Nanobody design against acetolactate synthase from Jannaschia

Target sequence: MIRVAALLLAVATPVVAQETIPSGQALVLWEVMWERIEGGGTQAVLRFIAPGVAREGGTVGPEAALTDLDWLCATHAVPLSRLPAARADSVVITMMDRPVPRGVTDPDATQYFGLYTIENGECSPEDY

Starting nanobody, numbered sequentially along the chain: QVQLQESGGGLVQPGGSLRLSCAASGSILRIIGMGWYRQTPGNQRELVATINSFGRLKYADSLKGRFTISRENAENTVYLQMNSLKPEDTAIYYCKYLLIGLNGLAGKYWGQGTQVTVSS

Predicted starting complex, target first:
Amino acid sequence: MIRVAALLLAVATPVVAQETIPSGQALVLWEVMWERIEGGGTQAVLRFIAPGVAREGGTVGPEAALTDLDWLCATHAVPLSRLPAARADSVVITMMDRPVPRGVTDPDATQYFGLYTIENGECSPEDY
Amino acid sequence: QVQLQESGGGLVQPGGSLRLSCAASGSILRIIGMGWYRQTPGNQRELVATINSFGRLKYADSLKGRFTISRENAENTVYLQMNSLKPEDTAIYYCKYLLIGLNGLAGKYWGQGTQVTVSS
Repeated sequence: MIRVAALLLAVATPVVAQETIPSGQALVLWEVMWERIEGGGTQAVLRFIAPGVAREGGTVGPEAALTDLDWLCATHAVPLSRLPAARADSVVITMMDRPVPRGVTDPDATQYFGLYTIENGECSPEDY
Repeated sequence: QVQLQESGGGLVQPGGSLRLSCAASGSILRIIGMGWYRQTPGNQRELVATINSFGRLKYADSLKGRFTISRENAENTVYLQMNSLKPEDTAIYYCKYLLIGLNGLAGKYWGQGTQVTVSS
């Protein structure tokens, strides 16, 4: 019966009672995946749809988007990393103004990426 | 599936200049940052300079003023301009990219290294 799948979606991402994301923008967690990476370890990728970062009509610029990425790492990636089956050595947070499937380029889409390691329950951005 | 091609190394006299370049190609979605490191025998690679996708620069303190990092976004290429070269700049120079591949994963990629020799 397919009704069980709809129930799972209803309980999947309850950020409703959490602190407000710094920019105030609306987000939807669209996709979560884990992959083993070369050199050892597991990387988690959390992909969000965030219409507010659009180049046209969006209200969230690059600096605000980067701040939101750090917040999303702390609020979404850290709690997931406490589950043994969801543990990852590094995390990519992706924020897209529209759905962009993996393996596809879309020059019109706005995407921001944050790369983090998680140690002792804290996100450390990979800085350049 | 991501390839880095370094060029511009070689032999140069003290006081001379070289320009290193490193082009990235392959299944790349977004470059997060690019940089240059160098290594002498028996030592760890040391930072020379980095530049990120927003233009933020970082230099090793001792090299600032003589070396300049720059990038060409249209060609996914990073450059290192090295001026007033000294014998102590002799090393293997490596480019490094931090990037998101088309598969959505982040990775760190190193070039093969290019020898810079400053004769004395």

All structures and effects here are computed rather than measured, with each outcome drawn from a comparison of predicted interfaces.

1. F54Y/N103I/L105Y underperforms the starting design, the first baseline, by a wide margin in silico. Binder Y54 keeps its contact with target L66, adds target Y112 and hydrogen-bonds to the target F113 backbone. In CDR3, however, I103 loses the backbone hydrogen bond to target R102, and Y105 retains target E35 but not Q43. The CDR3 losses may outweigh the CDR2 gain.

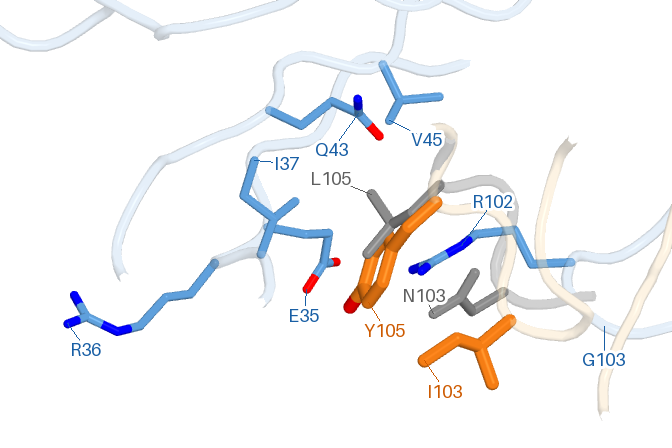
L105Y and N103I near target E35, Q43, R102 and G103, with old side chains gray, new ones orange and target residues blue. These views use one predicted model apiece and draw its polar contacts as dashes; the description keeps to bonds found in a majority of the models.

2. L98F underperforms in silico. This CDR3 leucine lies against target L115 and Y128, and phenylalanine keeps both while reaching target E126. Added contact is not enough, perhaps because a rigid ring fits less comfortably beside the acidic side chain.

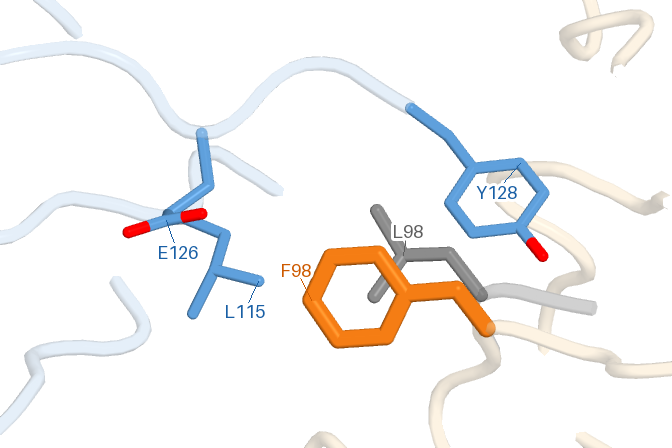
L98F with target L115, E126 and Y128.

3. With G33R/F54I/I100S, the design heavily underperforms in silico and has no reliable predicted pose. In the baseline, binder G33 grazes target Y128, F54 rests on target L66, and I100 covers target V92 and F113. Crowding by arginine and loss of hydrophobic surface are both plausible causes, but cannot be separated.

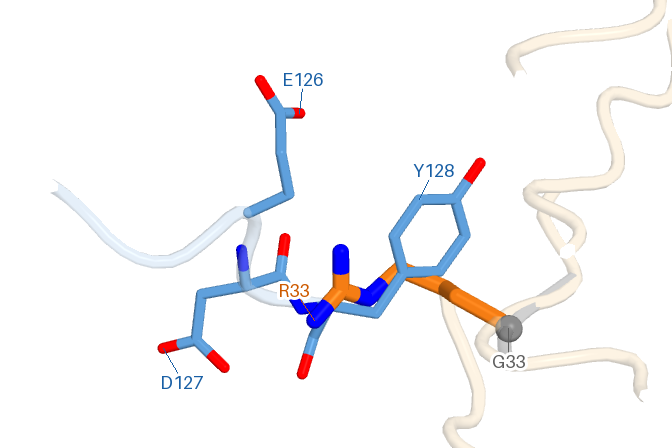
G33R overlaid on the earlier design's pose, near target E126, D127 and Y128.

4. L29F/Y97L also underperforms by a large margin in silico. In CDR1, F29 extends beyond target F113 to G103 and Q111, while L97 in CDR3 loses a faint contact with target Y128. Binder K108 packs against target E126, but binder R56 loses its salt bridge to target D127. Either the bulkier residue 29 or the missing tyrosine could be shifting the loops.

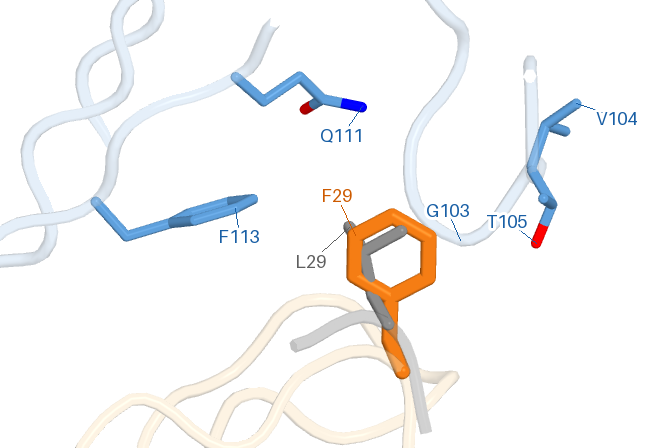
L29F among target G103, Q111 and F113.

5. I32L outperforms the baseline in silico and replaces it. The CDR1 isoleucine has no consistent target contact, whereas leucine just reaches target L115. Moving the branch point away from the backbone may suit this hydrophobic patch, although so light a contact explains little by itself.

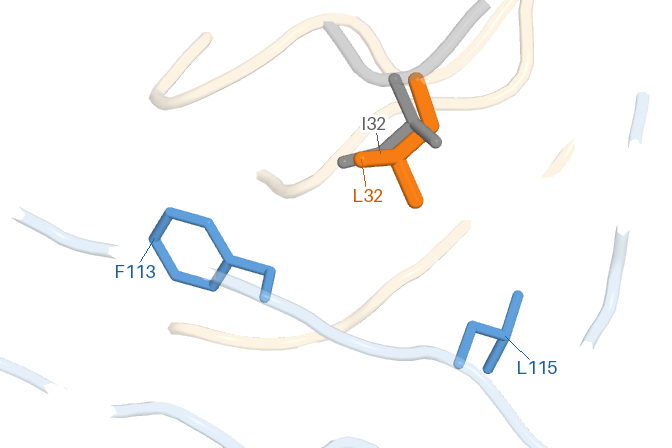
I32L beside target F113 and L115.

6. N52K performs on a par with the baseline in silico and is not kept. In CDR2, a glancing approach to target D127 and Y128 becomes a salt bridge with D127. Binder R56 loses its own bridge to that aspartate, and binder I100 leaves target V92. The lysine appears to exchange one charge pair for another.

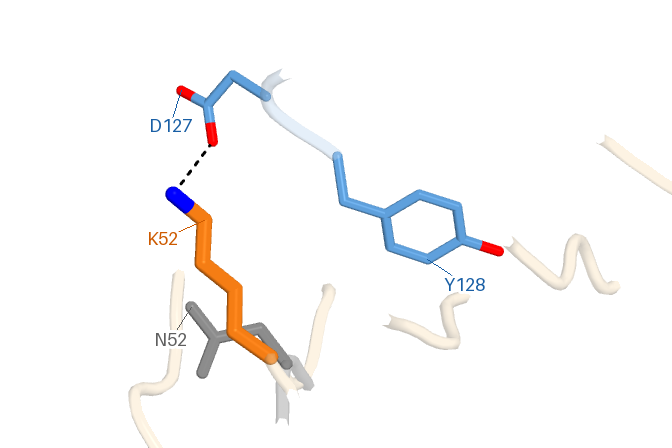
N52K near target D127 and Y128.

7. The triple mutation R30E/R56S/K108D underperforms in silico. Binder E30 stays on target F113 but loses the hydrogen bond to the target Q111 backbone. Binder S56 cannot bridge to target D127, and D108 trades a marginal contact with target E126 for one with Y128. Binder L32 and N52 settle against target L115 and D127, respectively. Removing positive charge near the target's acidic end may be costly, though no mutation is isolated.

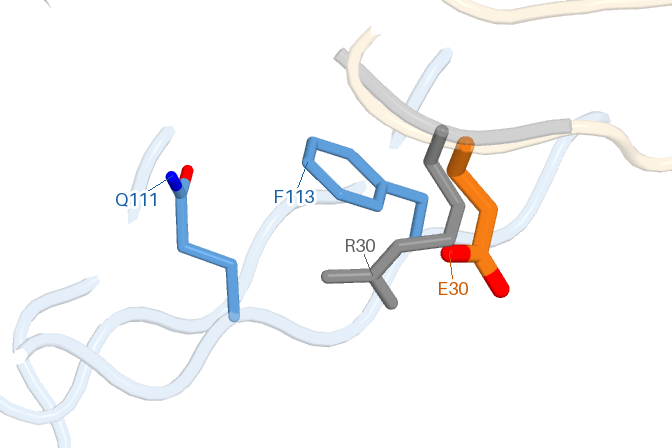
R30E with target Q111 and F113.

8. L29Q/M34F/N103W roughly matches the baseline in silico and is dropped. Binder Q29 keeps target F113 and adds hydrogen bonds to target Q111 and the V104 backbone. Binder W103 lies against target R102 and L102 against target G103, while residue 34 still only brushes target Y128. These gains may be offset as binder R56 loses its bridge to target D127 and binder K96 its backbone hydrogen bond to target Y128.

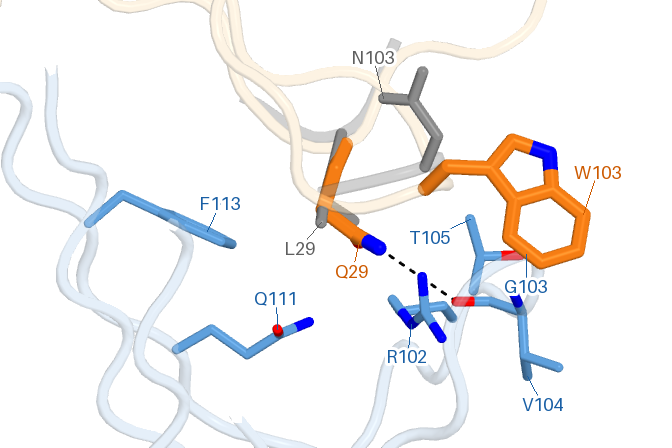
L29Q and N103W near target R102, V104, Q111 and F113.

9. In silico, R30M/N103T underperforms the baseline. Binder M30 preserves contact with target F113 but cannot donate arginine's hydrogen bond to the target Q111 backbone. Binder T103 remains as peripheral to target M33 and R102 as the asparagine, and binder L105 gains target M33. The lost bond is a possible cause, but threonine could also alter the CDR3 loop.

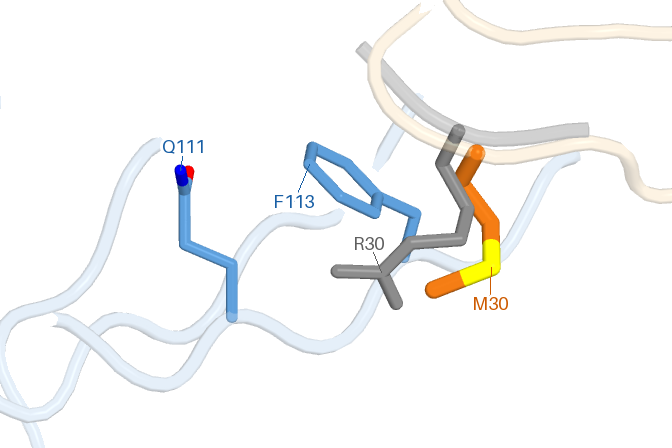
R30M beside target Q111 and F113.

10. K58G/Y97D underperforms severely in silico, leaving the pose uncertain. The baseline's K58, in CDR2, hydrogen-bonds to the target Y128 backbone, which its Y97 barely approaches. Both replacements of Y97 accompany large declines, suggesting that this tyrosine supports the base of CDR3, though neither is tested alone.

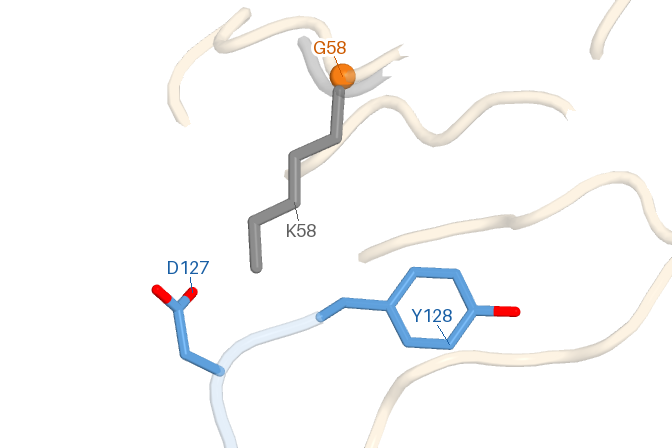
K58G overlaid on the earlier design's pose, near target D127 and Y128.

11. L99V/N103D makes no appreciable difference in silico, so the baseline stands. Binder residue 99 has no persistent target contact as leucine or valine, and residue 103 only skims target M33 and R102. The new aspartate forms no salt bridge with that arginine, consistent with a position at the rim.

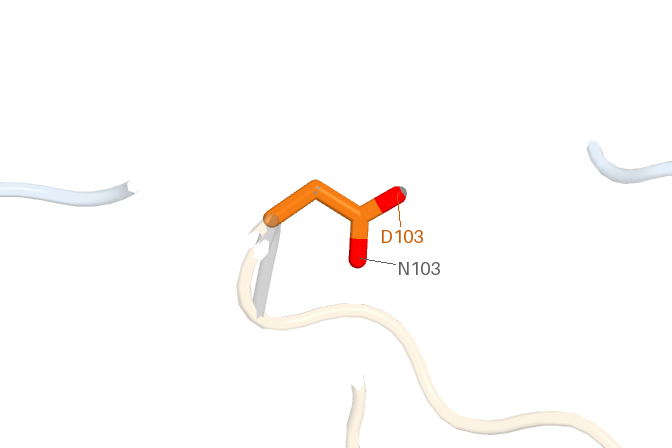
N103D, with no target residue close enough to be drawn.

12. K58S comes out level with the baseline in silico and is not adopted. Serine gives up the hydrogen bond to the target Y128 backbone, while binder L102 gains contact with target G103. The lysine therefore seems dispensable, pointing to Y97D or the flexibility of G58 as the trouble in trial 10.

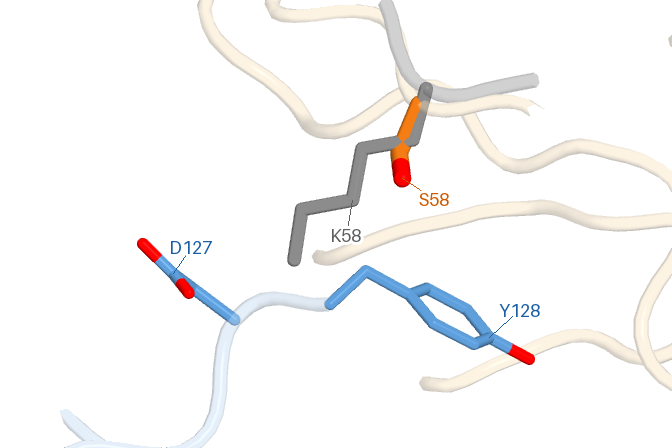
K58S near target D127 and Y128.

13. L29I/R30D/T50Y outperforms in silico and becomes the baseline. Binder I29 and D30 both stay on target F113, though the hydrogen bond to target Q111 goes. Target Y128 now meets the larger binder Y50 and framework Y37, and hydrogen-bonds to the binder W36 backbone in place of that of K96. Binder N52 gains target D127, while I100 loses target V92. An aromatic cradle for Y128 is a plausible source of the improvement, and the R30 hydrogen bond is evidently not essential.

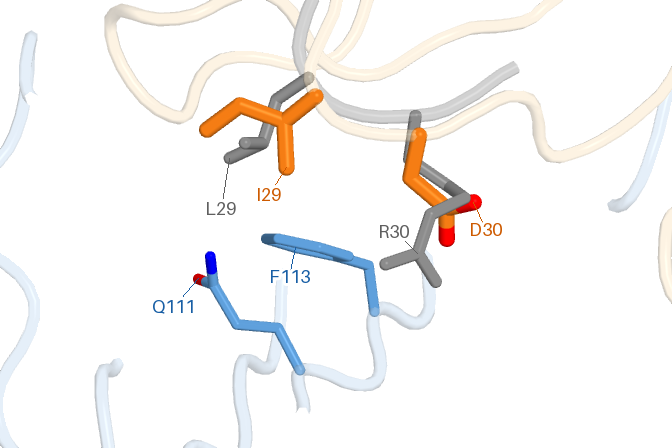
L29I and R30D with target Q111 and F113.

14. The reversion I29L is about even with the baseline in silico and is not retained. Either side chain rests on target F113, and binder R56 loses its bridge to target D127 without evident cost. This suggests that the previous gain comes from R30D, T50Y or both.

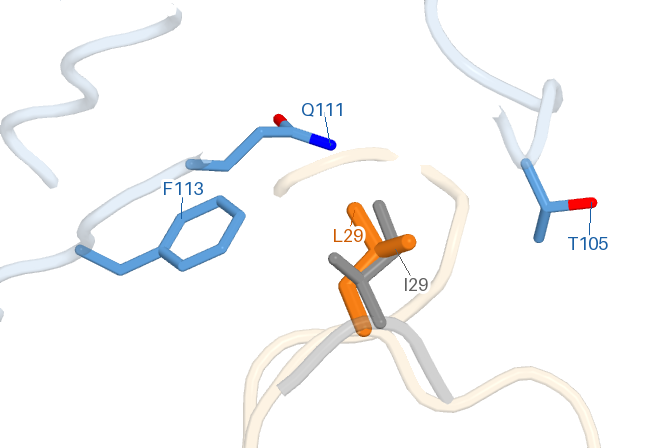
I29L near target T105, Q111 and F113.

15. I29S/S53R outperforms the baseline in silico and is carried forward. Binder S29 still contacts target F113 despite its small size. In CDR2, where S53 has no lasting contact, arginine reaches the target F113 backbone with a hydrogen bond. Binder L32 and I100 pack against target L115 and V92, respectively, while the binder W36 bond to target Y128 disappears. The long donor may anchor the target strand, but the two mutations share the credit.

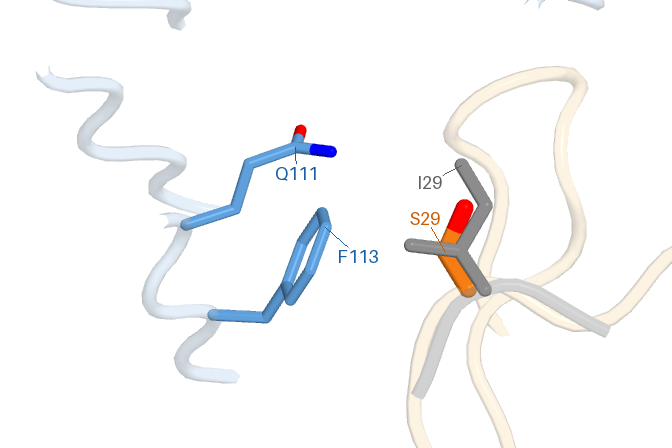
I29S beside target Q111 and F113.

16. Y50F/N52Y/K96F greatly underperforms in silico. Binder F50 and F96 both lose contact with target Y128. Binder Y52 still touches target D127 but lacks the asparagine's hydrogen bond, and binder L98 loses D127 as well. Exchanging polar groups for rings probably leaves the target's charged end poorly accommodated.

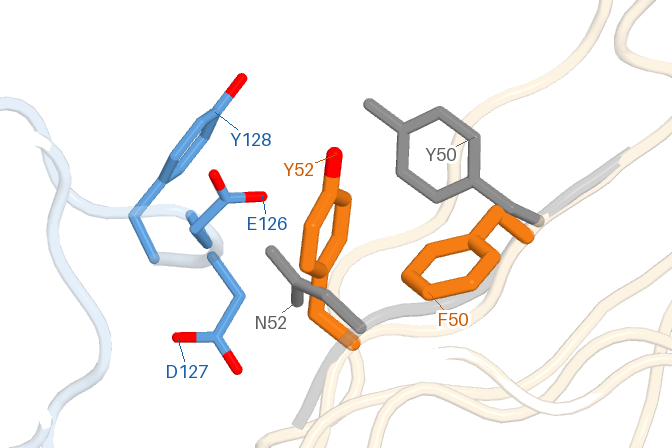
N52Y and Y50F near target E126, D127 and Y128.

The best design comes from trial 15 and carries L29S/R30D/I32L/T50Y/S53R. It far outperforms the start in silico, with a confidently predicted interface.

Final sequence: QVQLQESGGGLVQPGGSLRLSCAASGSISDILGMGWYRQTPGNQRELVAYINRFGRLKYADSLKGRFTISRENAENTVYLQMNSLKPEDTAIYYCKYLLIGLNGLAGKYWGQGTQVTVSS

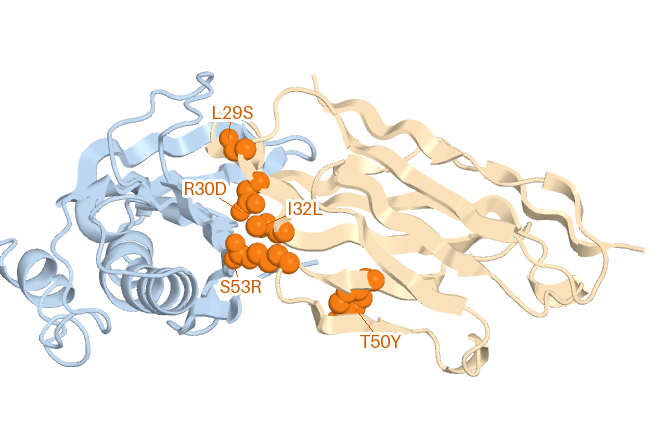
The final complex, with the target pale blue, the binder pale orange and side chains that differ from the start as orange spheres.

The predictions favor aliphatic side chains at binder L32, L98 and I100 over the target's V92, F113 and L115 patch, with binder F54 on target L66 and a long donor, R53, reaching the target F113 backbone. Binder residue 29 can be small or polar and still contact F113.

At the target's acidic end, they favor aromatic and polar groups together: binder Y37, Y50 and K96 around target Y128, N52 hydrogen-bonded to target D127, and K108 paired with target E126. CDR3 adds backbone hydrogen bonds from binder L102 to target G103 and from binder A106 to target Q43, with binder L105 against target E35 and Q43.

The clearest change to avoid is phenylalanine at binder position 98. On weaker evidence from combined mutations, the predictions also disfavor replacing binder F54 or Y97, enlarging G33, shrinking I100, and stripping the polar groups that face the target's acidic end. Extra contacts alone do not reliably improve predicted binding.